# Minibinder contacts on a Cys-tRNA(Pro)/Cys-tRNA(Cys) deacylase

The site on this Exiguobacterium Cys-tRNA(Pro)/Cys-tRNA(Cys) deacylase posed a problem of mixed chemistry. Aromatic and aliphatic side chains lay beside acidic residues and exposed backbone, so a 68-residue minibinder had to cover nonpolar surface without stranding polar groups.

Target sequence: MSKTNVERLLKQSKIDFESLTYPVDLDDLSAEAVARKINYPLSTIFKTLVLKMVENKYAFVVISGEEELSLKAAAKALHSKKVALVPMKDLEGLTGYVRGGVSAIGAKKNFPVLLSDRAMNEAFIILSAGKRGHQVRLSPYDFLAFTQGILFTNG

Starting binder sequence: MTPEEKQEFIDLFNEVYRKAGLASVRNSKNKEARERFVEVASKIISGDDTGFTLEEFKELAKKALKAQ

Modelled complex:
Amino acid sequence: MSKTNVERLLKQSKIDFESLTYPVDLDDLSAEAVARKINYPLSTIFKTLVLKMVENKYAFVVISGEEELSLKAAAKALHSKKVALVPMKDLEGLTGYVRGGVSAIGAKKNFPVLLSDRAMNEAFIILSAGKRGHQVRLSPYDFLAFTQGILFTNG
Amino acid sequence: MTPEEKQEFIDLFNEVYRKAGLASVRNSKNKEARERFVEVASKIISGDDTGFTLEEFKELAKKALKAQ
Repeated sequence: MSKTNVERLLKQSKIDFESLTYPVDLDDLSAEAVARKINYPLSTIFKTLVLKMVENKYAFVVISGEEELSLKAAAKALHSKKVALVPMKDLEGLTGYVRGGVSAIGAKKNFPVLLSDRAMNEAFIILSAGKRGHQVRLSPYDFLAFTQGILFTNG
Repeated sequence: MTPEEKQEFIDLFNEVYRKAGLASVRNSKNKEARERFVEVASKIISGDDTGFTLEEFKELAKKALKAQ
């Protein structure tokens, strides 16, 4: 069932991936809850955050559910003097992504993508397909190639 | 490996992968060299002792980039 633009683009690019779906619990949208519901280790569940750099410049940062983002590390990787998280409430108006459905795959982006090097410890990573209850599982190397992402050390 | 040495590996990885691109990953005729580069890179990044020097990693990177 190809229900998301992310899945369609991966298929179009002939990237191997698995679609994962789970029932959404609106009271618990955490990576820990996702890991339990799809029965995968939290280390394989990756969350996507949006950073604001200098005015009118943004980036995606993708880190493990086990990690907390280091803004200093992300700023260094982006060659930016400083970065700040874009709050969830501002995300849709700024980027067009709906709440709970941020994905670096298939974004209409001028945004660079950072990936935590923790992803390289995993044969595959799992991240949002751009819609609540929908995840895709794919090689971190295919993710980097598709997004033209930049590997960085978070911390 | 020191944080500085790890950063050197990360920088080299990023250079290789940005030049390789999506098309090179899927269509490379030198798939073996690229897969070897990826395998070694992942072990180095995870902190495994591979025995690879930075120079040996650079040679793997050259093979992956030259995937004609």

Nothing was measured in a laboratory: all structures were computed, and each effect was judged by how a structure prediction model scored the interface.

At the start, binder helix 1 supplied a salt bridge from K6 to target D117, and I10, F13, N14 and Y17 lay along target Y141, L144, A145, I150 and L151. In helix 2, binder L22 and V25 met target F146 and A145, respectively. In helix 3, binder V38 met target Y141, and binder I45 met target D117 and M120. Each design was made from the reference, the best design up to that point, and replaced it only by scoring above it.

## The helical face around target Y141

Y17->M, in binder helix 1, scored far above the starting design. The tyrosine had packed against target Y141, L144 and A145 and hydrogen-bonded to the Y141 backbone. Methionine gave up that bond but kept all three packing partners, suggesting that a flexible nonpolar chain fitted here better than a rigid ring. This design became the reference.

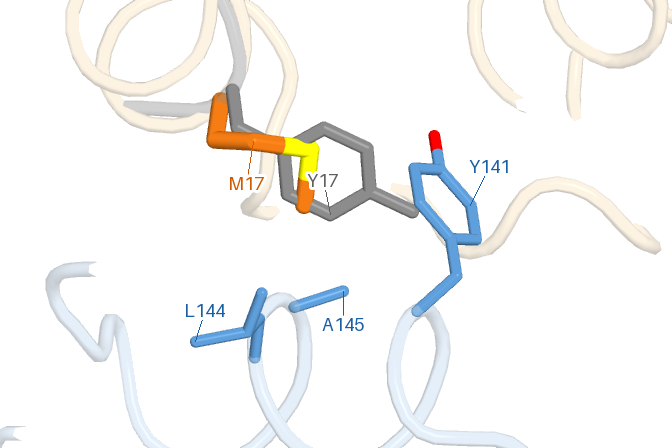
Y17->M beside target Y141, L144 and A145, with the old side chain in gray, the new one in orange and target residues in blue. Throughout, dashed lines are the polar contacts of just the one model drawn; the description keeps to bonds found in a majority of the models.

L22->I with K66->A scored level with the reference, and neither change was kept. Binder L22 had no persistent target contact in that reference, and isoleucine only grazed target Q148. Binder position 66, in a loop, made no stable contact as either residue, so the interface gained little.

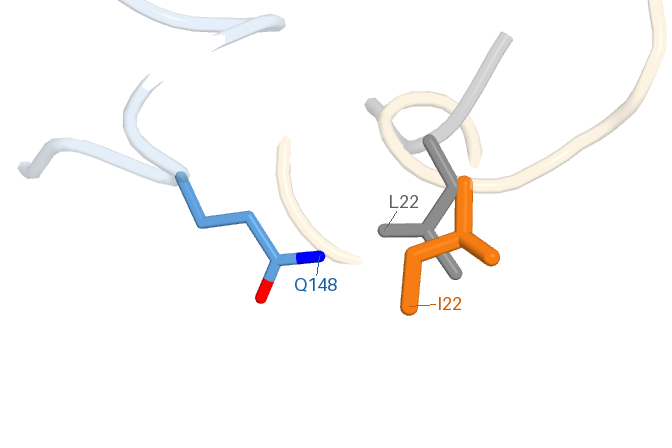
L22->I shown with target Q148.

The helix 3 pair R34->F and S42->A scored above the reference and was carried forward. Binder R34 had brushed target Y141, whereas F34 had no consistent contact. Binder A42 retained the serine's light contact with target M120 and added one with Y141, while binder M17 lost its packing on target L144 and A145. These contacts did not explain the gain, and neither change could be credited alone.

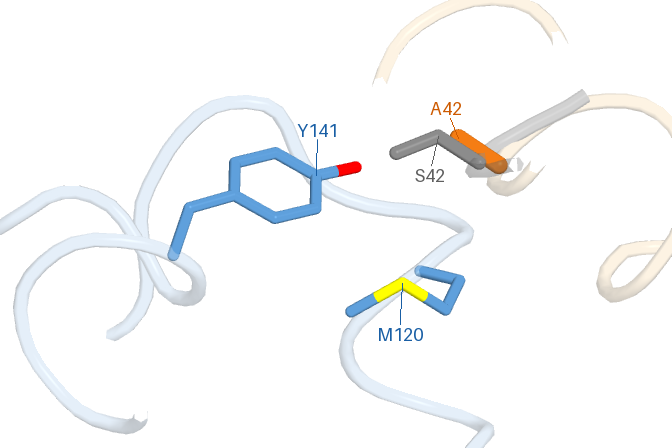
S42->A shown with target M120 and Y141.

## Binder helix 1 and the flanking contacts

With F13->S, the design scored below the reference. The binder's phenylalanine had packed against target Y141, L144 and L151, and serine offered only a hydrogen bond to Y141. Binder I10 gained packing on target L151, and binder M17 regained target L144 and A145, but this apparently could not replace the ring's coverage of a nonpolar patch.

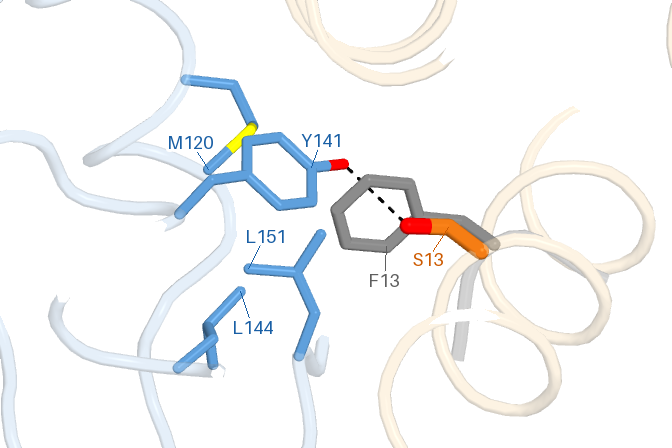
F13->S shown with target M120, Y141, L144 and L151.

A design combining K6->L, N14->K, L22->M and S46->N scored far below the reference. No reliable pose emerged, so the new contacts were unknown. In the reference, binder K6 paired with target D117, and binder N14 packed on target I150 and L151 and hydrogen-bonded to the L151 backbone. Binder L22 by then lay against target I15, A145 and F146, while binder S46 skimmed target M120 and N121. Leucine could not form the salt bridge, but no single change could be blamed.

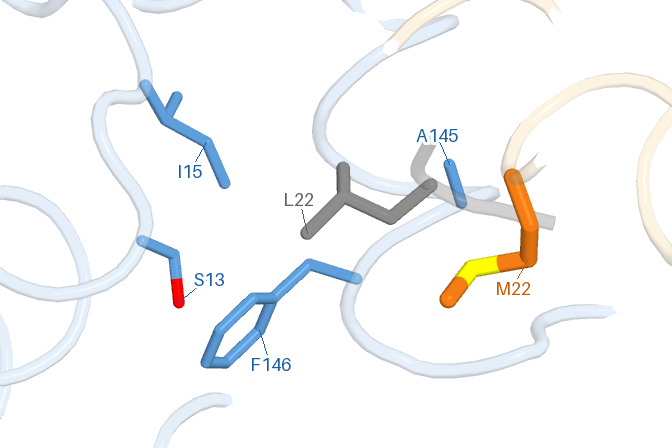
L22->M, with the variant laid onto the earlier pose, beside target S13, I15, A145 and F146.

F13->Y added just a hydroxyl and scored far below the reference. The pose shifted: the ring left target Y141 and L144, packed on I150 and L151, and hydrogen-bonded to the G149 backbone. Binder R18 gained a bond to the target A77 backbone, but binder N14, M17 and L22 lost packing on target L151, Y141 and A145, respectively. The original patch probably had no room or partner for the hydroxyl.

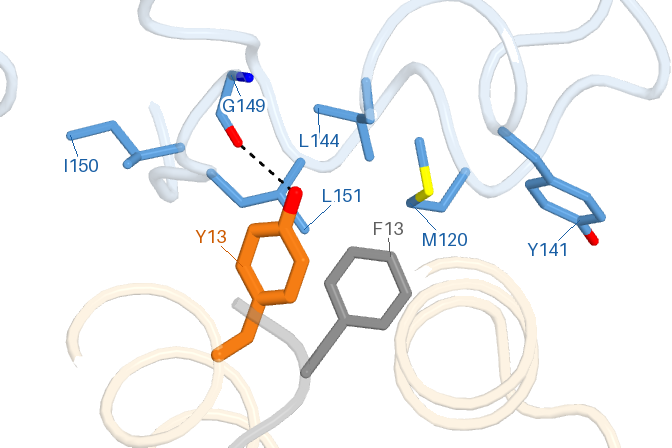
F13->Y shown with target M120, Y141, L144, G149, I150 and L151.

In binder helix 3, V38->G scored below the reference. Valine had packed against target Y141, whereas glycine reached it only through a binder backbone hydrogen bond. Binder F13 gained target M120, and binder I45 lost target L151. The missing side chain, or glycine's tendency to loosen a helix, may have accounted for the decline.

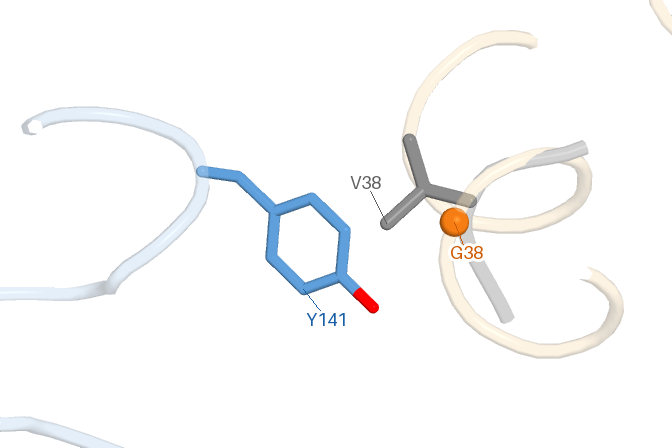
V38->G shown with target Y141.

Together, I10->V, F13->M, A42->L and S46->A scored far below the reference. The model could not place this binder with confidence. Binder I10 had only skimmed target D117, L151 and T153, and binder A42 and S46 had made light contacts around target M120. Replacing the well-packed F13 ring was a plausible cause, although a bulkier residue at binder position 42 could also have interfered.

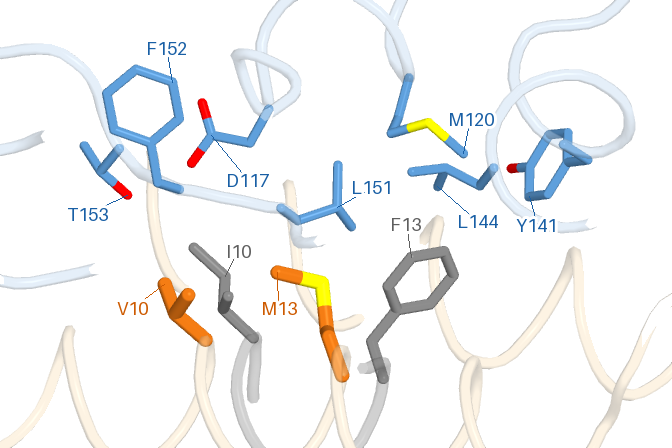
F13->M and I10->V shown with target D117, M120, Y141, L144, L151, F152 and T153.

N14->K with L22->P also scored far below the reference. The binder took a different pose, in which its K14 packed on target D117, M120 and L151 without the asparagine's hydrogen bond to the L151 backbone. Binder position 22 moved from target I15, A145 and F146 to L78 and P112. Either the lost bond or proline's distortion of helix 2 could have displaced the binder.

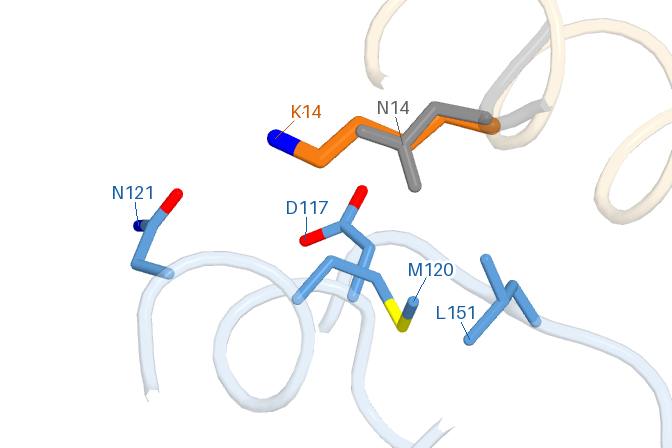
N14->K, with the old binder laid onto the new pose, beside target D117, M120, N121 and L151.

For V38->R, the design scored about the same as the reference and was not retained. Arginine packed against target Y141 as valine had, and added a hydrogen bond to it from the binder backbone. Set beside the glycine result, this suggested that side-chain packing mattered more than that bond, and that arginine's aliphatic stem could supply it.

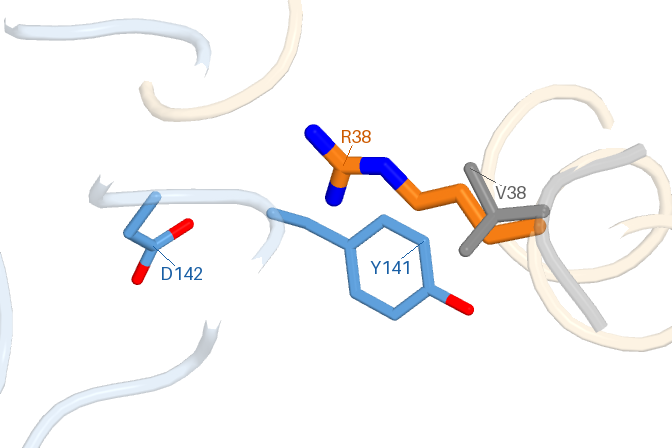
V38->R shown with target Y141 and D142.

The combination of F13->L and R26->K scored far below the reference. Where the binder's phenylalanine had packed firmly, leucine only grazed target M120, Y141, L144 and L151, and binder I45 lost target L151. Binder R26 had brushed target K14, while lysine packed on target S13 and K14 and hydrogen-bonded to the S13 backbone. Looser packing at binder position 13 seemed the likelier cause, though it was not isolated.

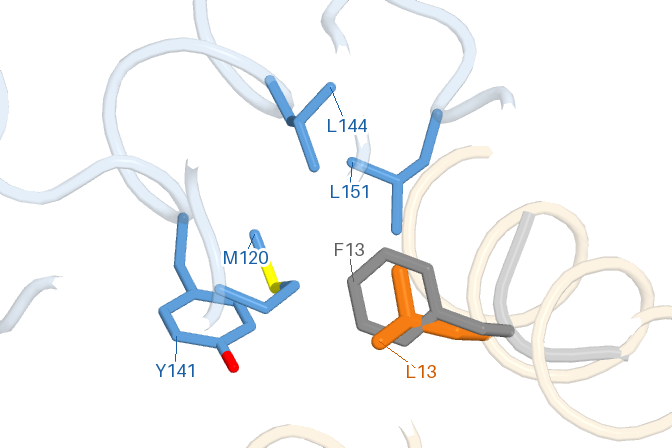
F13->L shown with target M120, Y141, L144 and L151.

G21->R, in the loop between binder helices 1 and 2, scored below the reference. Glycine had made slight contact with target A145. Arginine packed on target Q148, and binder I10 gained target L151, so the contacts did not account for the decline. The turn may have needed a backbone conformation that glycine adopts more easily.

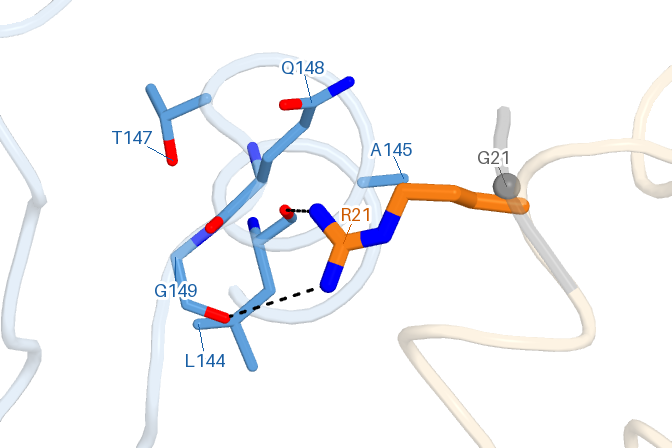
G21->R shown with target L144, A145, T147, Q148 and G149.

F13->G scored far below the reference. With no side chain to cover target Y141, L144 and L151, the binder had no dependable predicted pose. Glycine may also have weakened helix 1, adding to the cost of losing the ring.

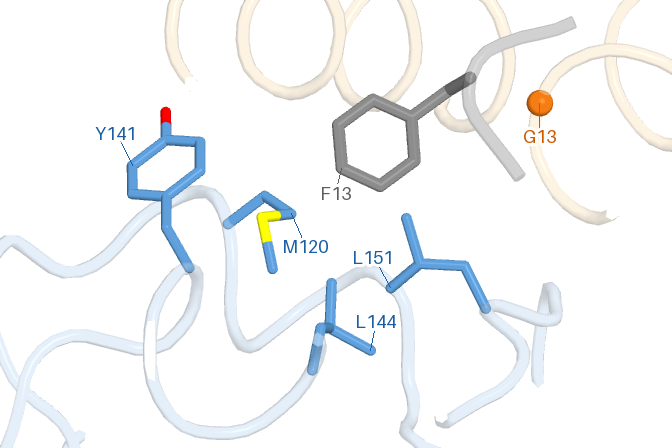
F13->G shown with target M120, Y141, L144 and L151.

One position earlier in the helix, L12->V scored above the reference and replaced it. Neither side chain made a lasting target contact, so the interface contacts offered no explanation. An indirect effect on the binder's own packing was possible.

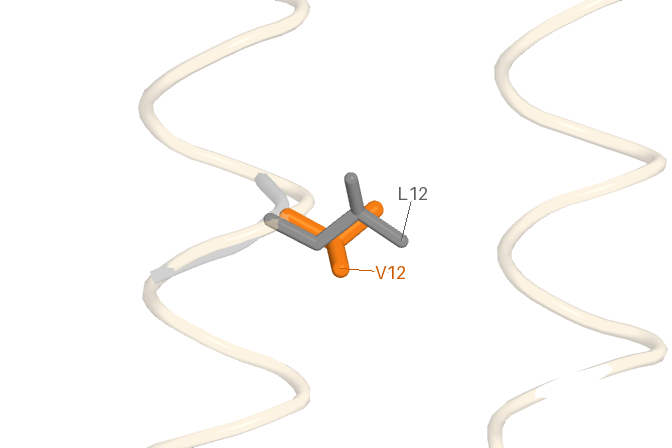
L12->V, with no target residue close enough to be drawn.

Tested again with V12 in place, F13->S scored below the new reference. Serine once more traded packing on target Y141, L144 and L151 for a hydrogen bond to Y141. This time binder S46 gained packing on target M120 and N121, while binder I45 lost target L151. The same outcome with different surrounding adjustments pointed to the missing ring.

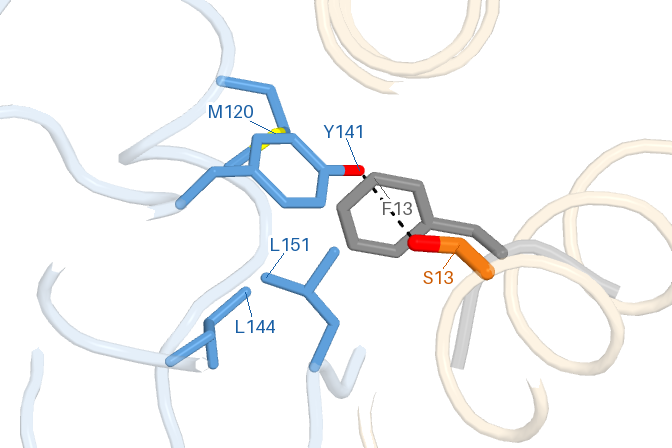
F13->S in the V12 background, shown with target M120, Y141, L144 and L151.

## The interface margins near target I15 and D117

A20->L, A23->S, R26->N and V38->T together scored above the reference, and all were carried forward. Binder positions 20 and 23 had no regular target contact before or after. Binder R26 had hydrogen-bonded to the target K14 backbone in that reference, whereas asparagine only brushed that residue. Threonine, branched like valine, preserved the packing on target Y141, and contact with target I15 passed from binder L22 to V25. Helix 2 may have settled more favorably, but no change was isolated.

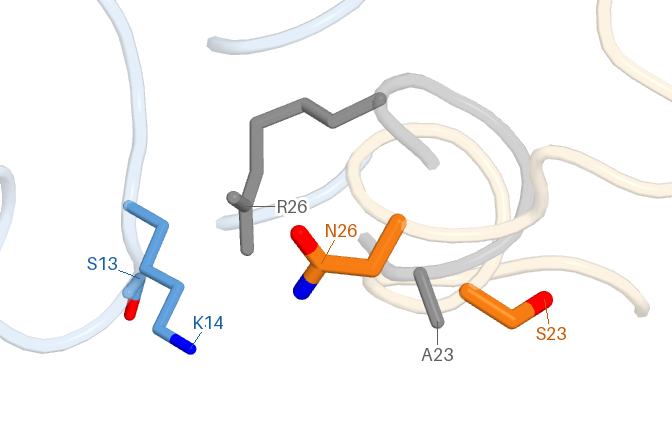
R26->N and A23->S, with the old binder laid onto the new pose, beside target S13 and K14.

The design carrying K6->T, N14->V, V25->R and I45->Q scored far below the reference. It yielded no trustworthy pose. Threonine could not reproduce the salt bridge to target D117, and valine lacked a side-chain group to hydrogen-bond with the target L151 backbone. Polar residues also replaced binder V25, which had packed on target I15, and binder I45, which had packed on target D117, M120 and L151. Any of these could have contributed.

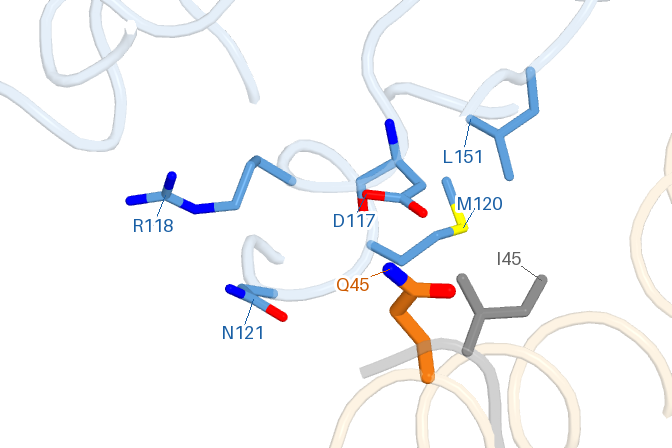
I45->Q, with the variant laid onto the earlier pose, beside target D117, R118, M120, N121 and L151.

L22->F, in binder helix 2, scored below the reference. Phenylalanine kept the leucine's contacts with target A145 and F146 and extended to target S13 and I15, but binder V25 lost its packing on I15. The larger ring may have crowded out its neighbor.

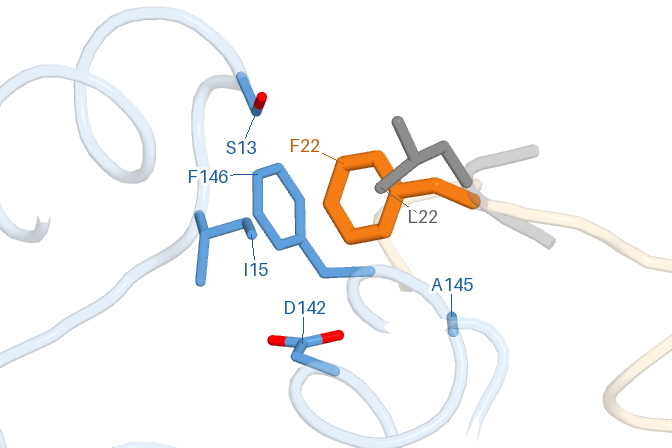
L22->F shown with target S13, I15, D142, A145 and F146.

## The interface as a whole

The best design carried L12->V, Y17->M, A20->L, A23->S, R26->N, R34->F, V38->T and S42->A. It scored far above the starting design, and its interface was predicted with confidence.

Final binder sequence: MTPEEKQEFIDVFNEVMRKLGLSSVNNSKNKEAFERFTEVAAKIISGDDTGFTLEEFKELAKKALKAQ

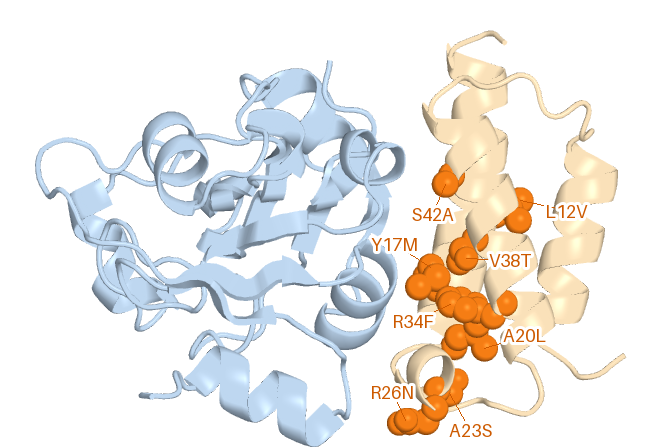
The whole final complex, with the target in pale blue, the binder in pale orange and side chains that differ from the start as orange spheres.

The predictions favored phenylalanine at binder position 13, covering target M120, Y141, L144 and L151. Every design that replaced it scored below its reference. Around target Y141, they favored methionine over tyrosine at binder position 17 and a side chain able to pack at position 38, where valine, arginine and threonine all served. Binder F34 also packed on target Y141 in the final model.

The favored designs kept binder K6 paired with target D117 and binder N14 bonded to the target L151 backbone. They also kept aliphatic residues at binder positions 22, 25 and 45, facing target A145 and F146, I15, and D117, M120 and L151, respectively. Support for K6, N14, V25 and I45 was less direct, since they were changed only in groups.

The predictions disfavored smaller or hydroxyl-bearing residues at binder position 13, glycine at 38, arginine in place of G21 and phenylalanine at 22. Overall, they favored close nonpolar packing around target Y141 and L151, which added hydrogen bonds did not replace.